# Computed mutations in a minibinder against an AMP-binding protein from Micromonospora

The site posed two chemical problems at once. Part of it is greasy, lined with aromatic and aliphatic side chains that need to be covered. Around that patch lie arginines and lysines, which call for acidic partners, and a polar loop. A binder therefore has to bury hydrophobic surface while placing charge accurately at the rim. The target is an AMP-binding protein from Micromonospora, possibly a single domain of it. All structures and outcomes below are computational predictions; no binding was measured.

Target sequence: MHQHGIGVWTARRRLKSPDKVALVHGEGDTVTYRQLADAVDRVSAALRQLGVGRGDAVAYLGENSPEFLQVMFAAAQVGAVFVPVNTRLAPPEIGHVLADCGARVLIHDPDLAGAVAVVGPAARPPPRLVARAGGGARPGPAPRARA

Starting binder sequence: GVYWDIPYEDDEIVEIPKVIARNLIIAFPNEGEAIVRVPFEDGSYIRIRAYIDEDGNVVIEIRFIPN

Structure prediction before any mutation:
């Protein structure tokens, strides 16, 4: 999937419509374009600190949440390729996806740390495993508690 | 059903919503579909619906829904 324009989109929305609602999640919780863009910028900065740049693959394994979009837009912002991982996959299948895309980083829900630890050695180079710990727009496992 | 609302204000009216919907259904196939809406000021919207068909292909459906 090629994302012309997607890497600058959240910044454009913050400039043009910062206080408009960008997304609705959970039980009617809202995120404005300002909030989304600020969260995306924080994730972009973290990806750059991990050495992620143009052409690198950033995989995401976690529940449907604002963080999913934050990582998707942040990957595009740094020129990386976002790889959504099917949450139904068993650990060996996850390992295959990571190896196939050459994931540089796998961002995952914190409660999946055990499952993802067993897939790492199959990938070359092995991805960095990064647990999401409430850095985005919500504390803890909020999407499951809110849904 | 996964639902994300994205106001239309750019030339790329459907491409970003299509990317979002495709990524969502790939990550969360158990939800059955991913829906992204592009609303207009009069209450009408473009609905972008992603689902996985019986052959395992991601299908993107785009419809205009009048107010």
């Amino acid at each position: 999937m090629h994302q012309h324009g997607i890497g600058v989109w959240t910044a454009r929305r913050r400039l043009k419509s910062p206080d408009k609602v960008a997304l609705v999640h959970g039980e009617g919780d809202t995120v404005t374009y300002r909030q989304l863009a600020d969260a995306v910028d924080r994730v972009s900065a973290a990806l750059r600190q991990l050495g992620v740049g143009r052409g690198d693959a950033v995989a995401y394994l976690g529940e449907n949440s604002p963080e999913f979009l934050q990582v998707m837009f942040a990957a595009a912002q740094v020129g990386a390729v976002f790889v959504p991982v099917n949450t139904r996959l068993a650990p060996p299948e996850i390992g295959h996806v990571l190896a196939d895309c050459g994931a540089r980083v796998l961002i995952h829900d914190p409660d999946l740390a055990g499952a993802v630890a067993v897939v790492g050695p199959a990938a070359r180079p092995p991805p960095r495993l990064v647990a999401r710990a409430g850095g985005g727009a919500r504390p803890g496992p909020a999407p499951r508690a809110r849904a | 059903g996964v639902y994300w609302d994205i106001p239309y204000e750019d030339d790329e009216i459907v491409e970003i919503p299509k990317v979002i919907a495709r990524n969502l259904i790939i990550a969360f196939p158990n939800e059955g579909e991913a829906i992204v809406r592009v609303p207009f000021e009069d209450g009408s919207y473009i609905r972008i619906r992603a689902y996985i068909d019986e052959d395992g292909n991601v299908v993107i459906e785009i419809r205009f829904i009048p107010n």

In the starting model, the first strand of the binder placed Trp4 against target Leu23, Ser65 and Leu69. Its helix placed Ile16 against target Ile6, Trp9 and Phe73, and Ile20 against target Leu69 and Met72. Further along the helix, Asn23 and Ala27 lay near target Phe68. Binder Glu9 paired with target Lys20, and binder Asp10 with target Arg12 and Arg13. Beyond the helix, binder Phe28 met the target loop at Gly62 to Asn64, and binder Asn30 touched target Arg88.

1. Following A27R and E31P, the binder–target complex was predicted to show severely impaired binding. Ala27, on the helix, had packed on target Phe68 and shared a backbone hydrogen bond with target Thr87; Glu31, in the following loop, had no steady contact. The candidate had no reliably modelled placement, so its new contacts cannot be read. A long, charged arginine probably suits the space beside Phe68 poorly, but the two mutations were not separated. The parent sequence was kept.

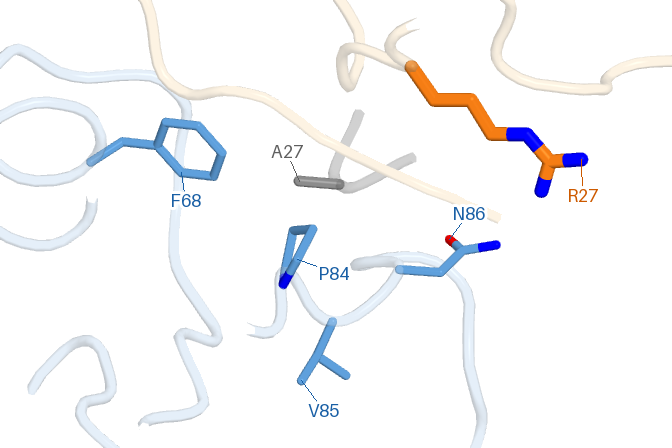
Close-up of A27R laid onto the parent's pose, with the old side chain gray, the new one orange and target residues Phe68, Pro84, Val85 and Asn86 blue. Throughout, dashed lines are the polar contacts of just the one model drawn; the text follows the consensus of the predictions, so the two can differ.

2. Following R22E and A27E, this binder was predicted to bind the target much more weakly. Arg22 had no steady target contact, whereas Ala27 held the Phe68 and Thr87 contacts described above. Again the modelled pose was unreliable. A carboxylate next to aromatic Phe68 is a plausible cause, though R22E may have contributed. The parent sequence was unchanged.

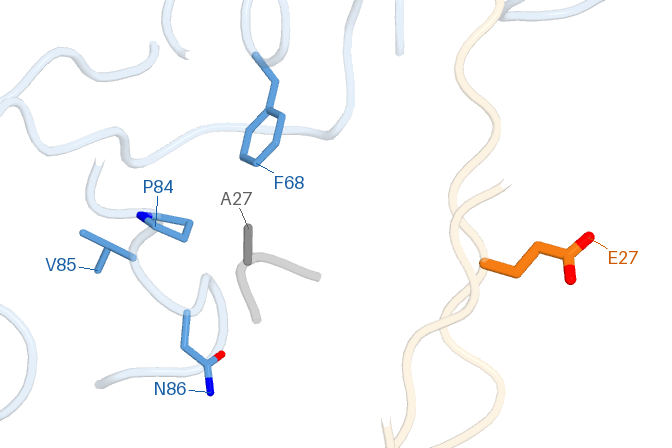
Close-up of A27E laid onto the parent's pose, with target residues Phe68, Pro84, Val85 and Asn86.

3. What the F28H variant did to predicted binding, relative to the parent sequence, was improve it by a wide margin. Phe28 had packed on target Gly62, Glu63, Asn64, Phe68 and Thr87; His28 kept only Glu63 and Thr87. Elsewhere, binder Trp4 gained target Val24, Ile6 gained Leu23 and Glu9 gained Tyr33, while Asp10 lost a hydrogen bond to Trp9 and Val19 lost Met1. The smaller local contact set does not explain the gain, which may reflect the changes elsewhere. F28H was carried forward.

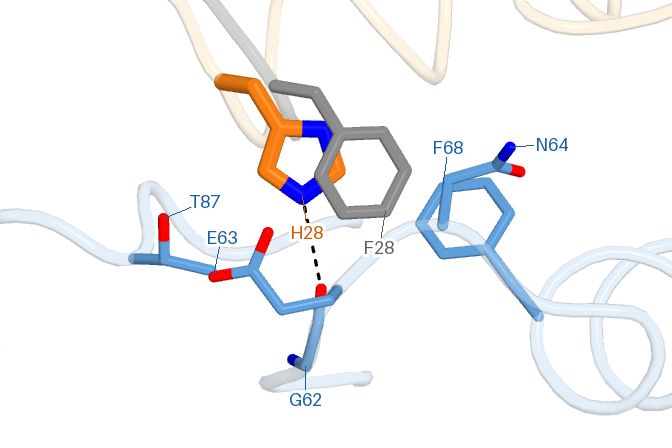
Close-up of F28H, with target residues Gly62, Glu63, Asn64, Phe68 and Thr87.

4. Following I20M and H28F, the binder–target complex was predicted to show severely impaired binding. Ile20 had packed on target Leu69 and Met72 from the helix, and His28 on Glu63 and Thr87 from the loop. H28F restored the original residue, but the pose was too uncertain to show what either new side chain did. The loss cannot be assigned to one mutation, and the parent sequence, with His28, was retained.

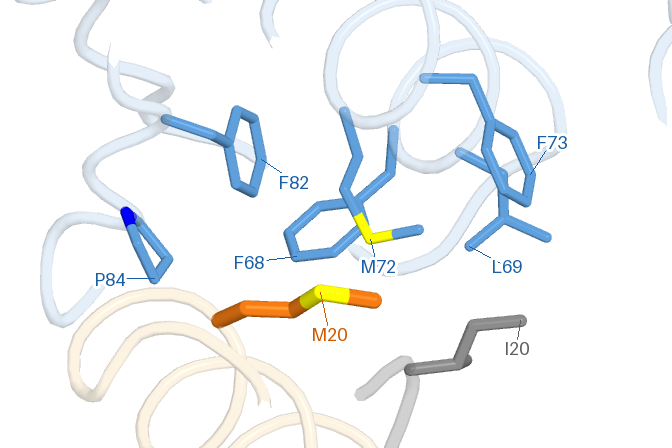
Close-up of I20M laid onto the parent's pose, with target residues Phe68, Leu69, Met72, Phe73, Phe82 and Pro84.

5. Following P7M, this binder was predicted to bind the target more weakly. Pro7, in the loop after the first strand, had packed on target Val21 and Val24. Met7 kept Val21, exchanged Val24 for Ala22, and added backbone hydrogen bonds to Ala22 and Tyr33. These gains do not account for the poorer result. Pro7 stayed in the parent sequence.

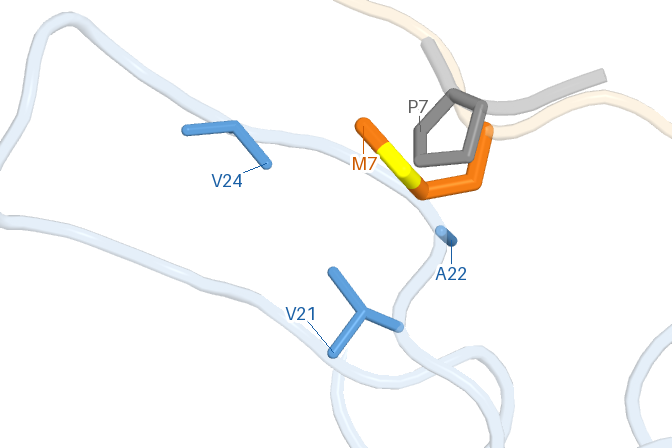
Close-up of P7M, with target residues Val21, Ala22 and Val24.

6. What the E31M variant did to predicted binding, relative to the parent sequence, was reduce it greatly. Neither Glu31 nor Met31 made a steady target contact in the loop after the helix. The mutation exchanged a charged side chain for a hydrophobic one without gaining a partner, but the contacts do not explain so large a drop. Glu31 was kept.

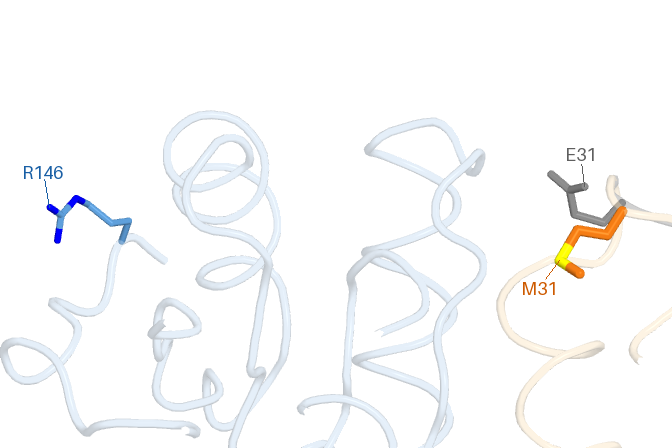
Close-up of E31M, with target residue Arg146.

7. Following Y3F, A27D, E31D and G32N, the binder–target complex was predicted to show severely impaired binding. Tyr3 had packed on target Asn64 from the first strand, and Ala27 on Phe68 from the helix; Glu31 and Gly32 had no steady contacts. The new pose was unreliable. Placing an acid beside Phe68 is again a likely liability, but four simultaneous mutations prevent a firm assignment. None was carried forward.

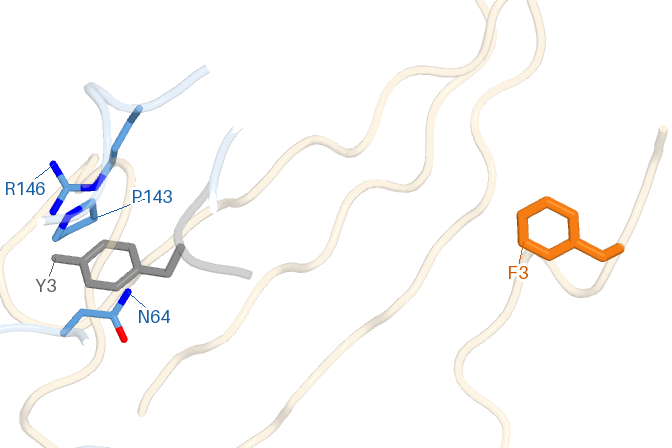
Close-up of Y3F laid onto the parent's pose, with target residues Asn64, Pro143 and Arg146.

8. Following G1S, this binder was predicted to bind the target much more weakly. Gly1, at the start of the chain, had made only glancing contact with target Ala145, and Ser1 made no steady contact. Binder Trp4 also lost target Val24. These small differences do not explain the size of the effect. Gly1 remained in the parent sequence.

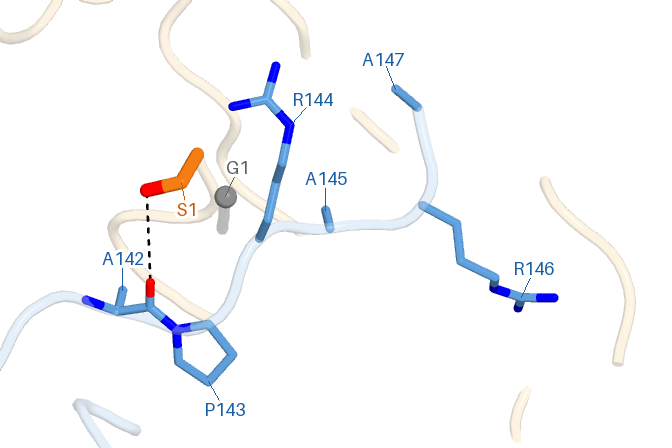
Close-up of G1S, with target residues Ala142, Pro143, Arg144, Ala145, Arg146 and Ala147.

9. What the I13D and N30E variant did to predicted binding, relative to the parent sequence, was improve it. Position 13, on the helix, had no steady target contact before or after. In the loop, Asn30 had packed on target Arg88; Glu30 kept that contact and added a salt bridge. Binder Glu12 also gained packing and a salt bridge with target Arg13. The extra opposite-charge pairing plausibly helped, although the mutations were not tested apart. Both were carried forward.

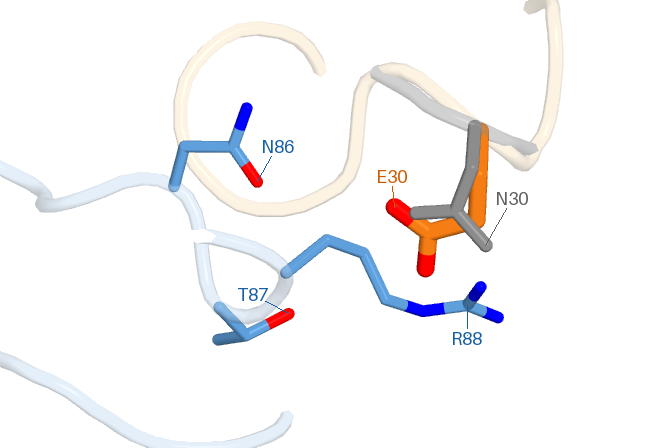
Close-up of N30E, with target residues Asn86, Thr87 and Arg88.

10. Following I16V and R22F, the binder–target complex was predicted to show severely impaired binding. Val16 kept the helix contacts of Ile16 with target Ile6, Trp9 and Phe73, and position 22 remained without a steady contact. Binder Glu9 gained a hydrogen bond to target Ser17, but Ile6 lost Leu23, Ile20 lost Met72, and Ala27 lost its backbone bond to Thr87. The damage appeared away from the mutated positions, and its cause is unresolved. The parent sequence stood.

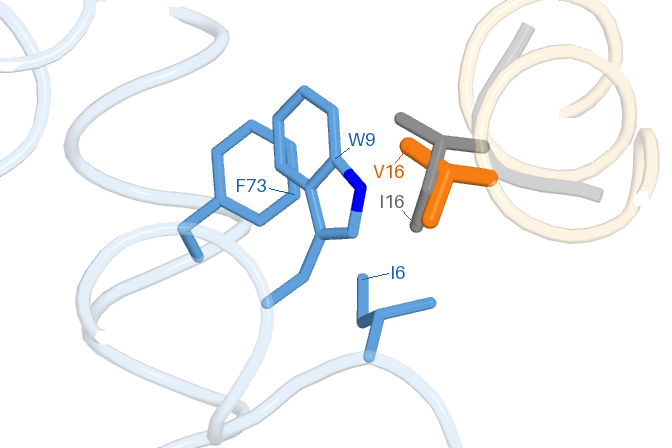
Close-up of I16V, with target residues Ile6, Trp9 and Phe73.

11. Following V2I, Y3F, I16V and L24P, this binder was predicted to bind the target much more weakly. In the strand, Val2 and Tyr3 had made only marginal contacts; in the helix, Ile16 had covered Ile6, Trp9 and Phe73, and Leu24 had packed on target Asn64 and Phe68. No reliable new pose emerged. Proline is generally unfavorable inside a helix, so L24P is a reasonable suspect, but not an isolated one. All four mutations were dropped.

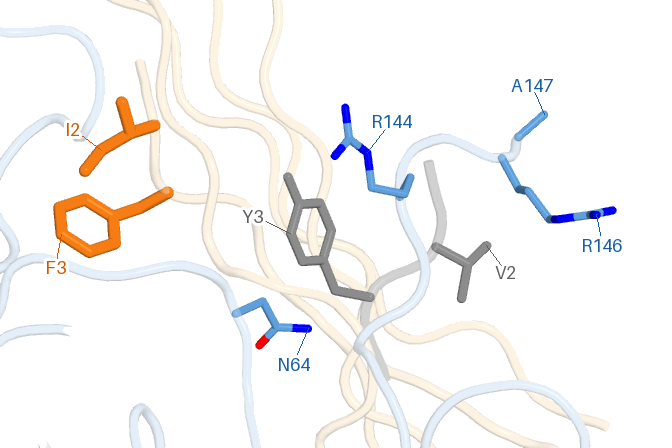
Close-up of V2I and Y3F laid onto the parent's pose, with target residues Asn64, Arg144, Arg146 and Ala147.

12. What the G1P, V14I, I20M and R22H variant did to predicted binding, relative to the parent sequence, was reduce it greatly. The modelled pose shifted. Met20 made only slight contact with target Leu69 and Met72, where Ile20 had packed, and Pro1 lost the light terminal contacts of Gly1. Positions 14 and 22 had no steady contacts either way. Binder Trp4 lost Val24 and its packing and hydrogen bond with Asn64. Weaker hydrophobic cover fits the decline, but no single mutation can be blamed. The parent sequence was retained.

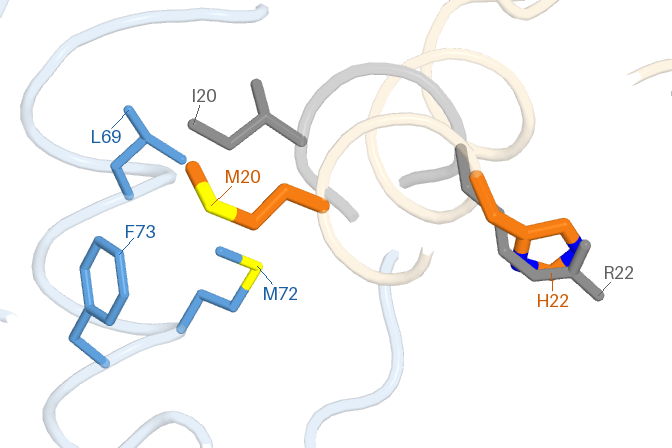
Close-up of I20M and R22H, with target residues Leu69, Met72 and Phe73.

13. Following G1E, I16V, V19T and I20F, the binder–target complex was predicted to show severely impaired binding. Three of these positions formed the helix's hydrophobic face: Ile16 against Ile6, Trp9 and Phe73, Val19 against Ile6, and Ile20 against Leu69 and Met72. Gly1 had only marginal contacts. The new placement was unreliable. V19T put a polar group on a greasy surface, which may have hurt, but its share is unknown. Nothing was carried forward.

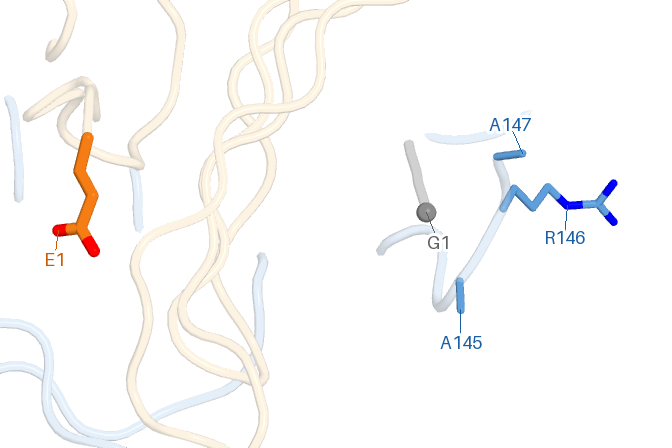
Close-up of G1E laid onto the parent's pose, with target residues Ala145, Arg146 and Ala147.

14. Following I16V, P17A, R22F and H28F, this binder was predicted to bind the target more strongly. Val16 kept target Trp9 and Phe73 but lost Ile6; positions 17 and 22 made no steady contacts. His28 had hydrogen-bonded to Thr87 and to the backbone of Gly62 and Asn64, whereas Phe28 packed on Glu63, Asn64 and Phe68. Binder Asp10 gained salt bridges with Arg13 and Lys16, and Glu9 gained a hydrogen bond to Ser17. Some contacts with Tyr33, Arg13 and Thr87 were lost. The new acid–base pairs may have helped, but the benefit belongs to the combination. All four mutations were carried forward.

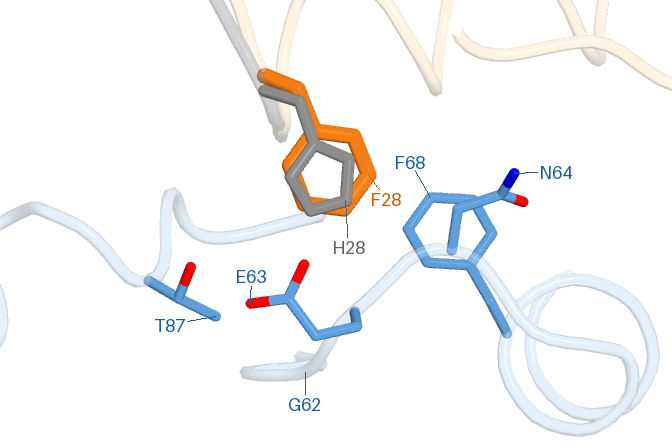
Close-up of H28F, with target residues Gly62, Glu63, Asn64, Phe68 and Thr87.

15. What the F28Y and E30D variant did to predicted binding, relative to the parent sequence, was essentially nothing. Tyr28 retained the loop packing of Phe28, added Gly62, and formed side-chain hydrogen bonds to the backbone of Gly62, Glu63 and Asn64. Asp30 kept the Arg88 salt bridge but lost the packing there and the hydrogen bond to Asn86. The added polar contacts and the shorter acid's losses may have offset each other. The parent sequence was retained.

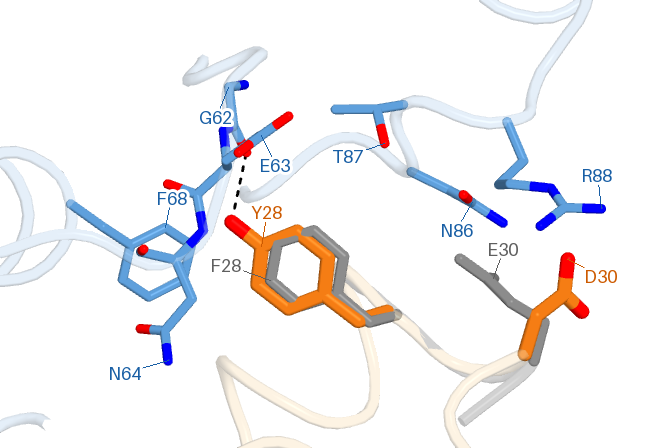
Close-up of F28Y and E30D, with target residues Gly62, Glu63, Asn64, Phe68, Asn86, Thr87 and Arg88.

16. Following N23Y and A27V, the binder–target complex was predicted to show impaired binding. Tyr23 kept the helix contacts of Asn23 with target Phe68, Met72, Phe82 and Pro84. Val27 exchanged Phe68 for Pro84, Val85 and Asn86, with a backbone hydrogen bond to Asn86. Nearby, binder Val19 lost Met72, Ile26 lost Pro84 and Pro29 lost Asn86. The added bulk may have disturbed these neighbors, though which mutation was responsible is unclear. Asn23 and Ala27 were kept.

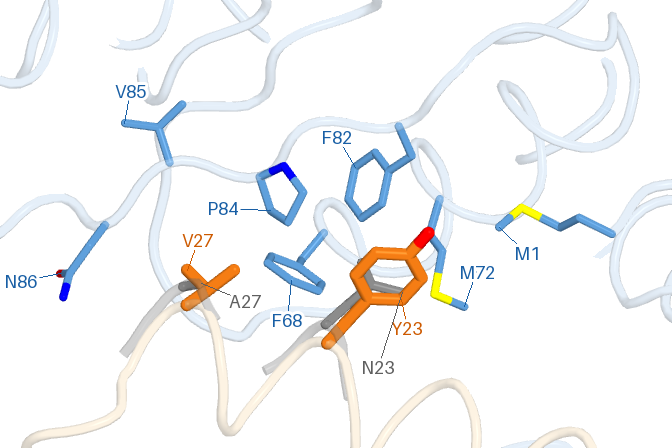
Close-up of N23Y and A27V, with target residues Met1, Phe68, Met72, Phe82, Pro84, Val85 and Asn86.

17. Following D10K and E12Y, this binder was predicted to bind the target much more weakly. Asp10, in the loop before the helix, had paired with target Arg13 and Lys16; Lys10 packed on Arg13 and brought like charge close to Lys16. Glu12, on the helix, had paired with Arg12 and packed on Met1 and Trp9. Tyr12 kept Trp9 and hydrogen-bonded to the backbone of Gly5, but lost the salt bridge. Removing acids from a basic region is the likely problem, with the two contributions unseparated. The parent sequence was retained.

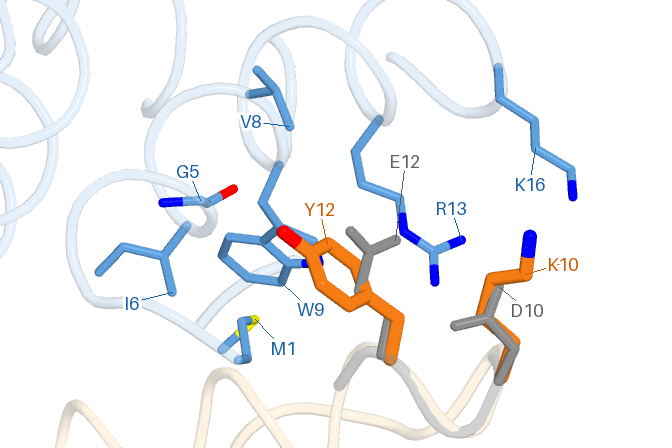
Close-up of D10K and E12Y, with target residues Met1, Gly5, Ile6, Val8, Trp9, Arg13 and Lys16.

18. What the I20M variant did to predicted binding, relative to the parent sequence, was essentially nothing. Met20 kept the helix contacts with target Leu69 and Met72 and added Leu23. Elsewhere, binder Trp4 and Leu24 lost packing on Asn64, and Val19 lost Met72. Both side chains are hydrophobic and of similar size, which fits the even result. Ile20 was kept.

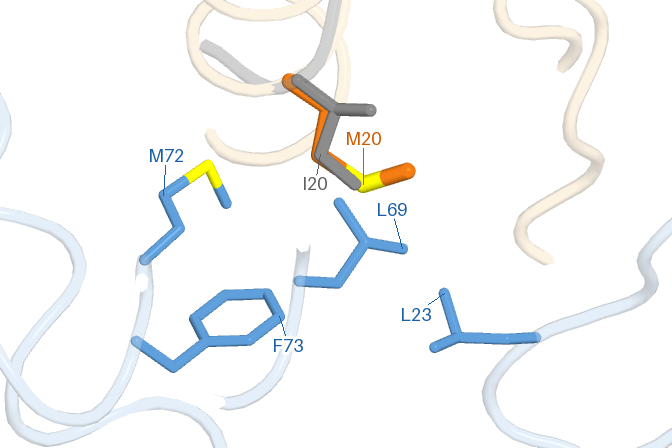
Close-up of I20M, with target residues Leu23, Leu69, Met72 and Phe73.

The best candidate overall was the one formed by I16V, P17A, R22F and H28F on the parent that already carried I13D and N30E. It was predicted to bind far better than the starting design. Because position 28 returned to phenylalanine, its net changes from the start were I13D, I16V, P17A, R22F and N30E.

Final binder sequence: GVYWDIPYEDDEDVEVAKVIAFNLIIAFPEEGEAIVRVPFEDGSYIRIRAYIDEDGNVVIEIRFIPN

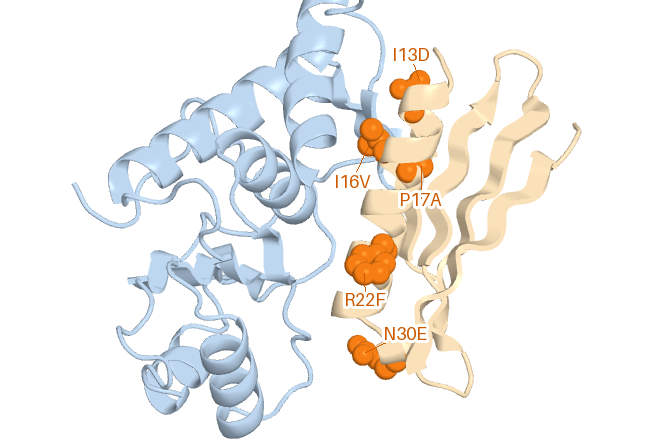
The whole final complex, with the target pale blue, the binder pale orange and the side chains that differ from the start shown as orange spheres.

The predictions favor a binder that covers the target's hydrophobic patch and surrounds it with acids. Trp4, Val16, Val19 and Ile20 carry much of the greasy contact, reaching target Leu23, Leu69, Met72, Trp9 and Phe73. Position 20 accepts isoleucine or methionine in the final background. Valine at 16 appeared in the best candidate but also in several poor combinations, so its value depends on context.

Acidic side chains suit positions 9, 10, 12 and 13, near target Arg12, Arg13, Lys16 and Lys20, and position 30, opposite Arg88. Lysine at 10 is best avoided, with the caution that it was tested only alongside E12Y. Position 27 favors small alanine: arginine, glutamate, aspartate and valine all appeared in weaker candidates, though never alone. Position 28 favors an aromatic ring, but the preferred one varied with the surrounding sequence.

Pro7, Gly1 and Glu31 are best left alone. Single mutations at each lowered predicted binding, for reasons the contacts do not reveal.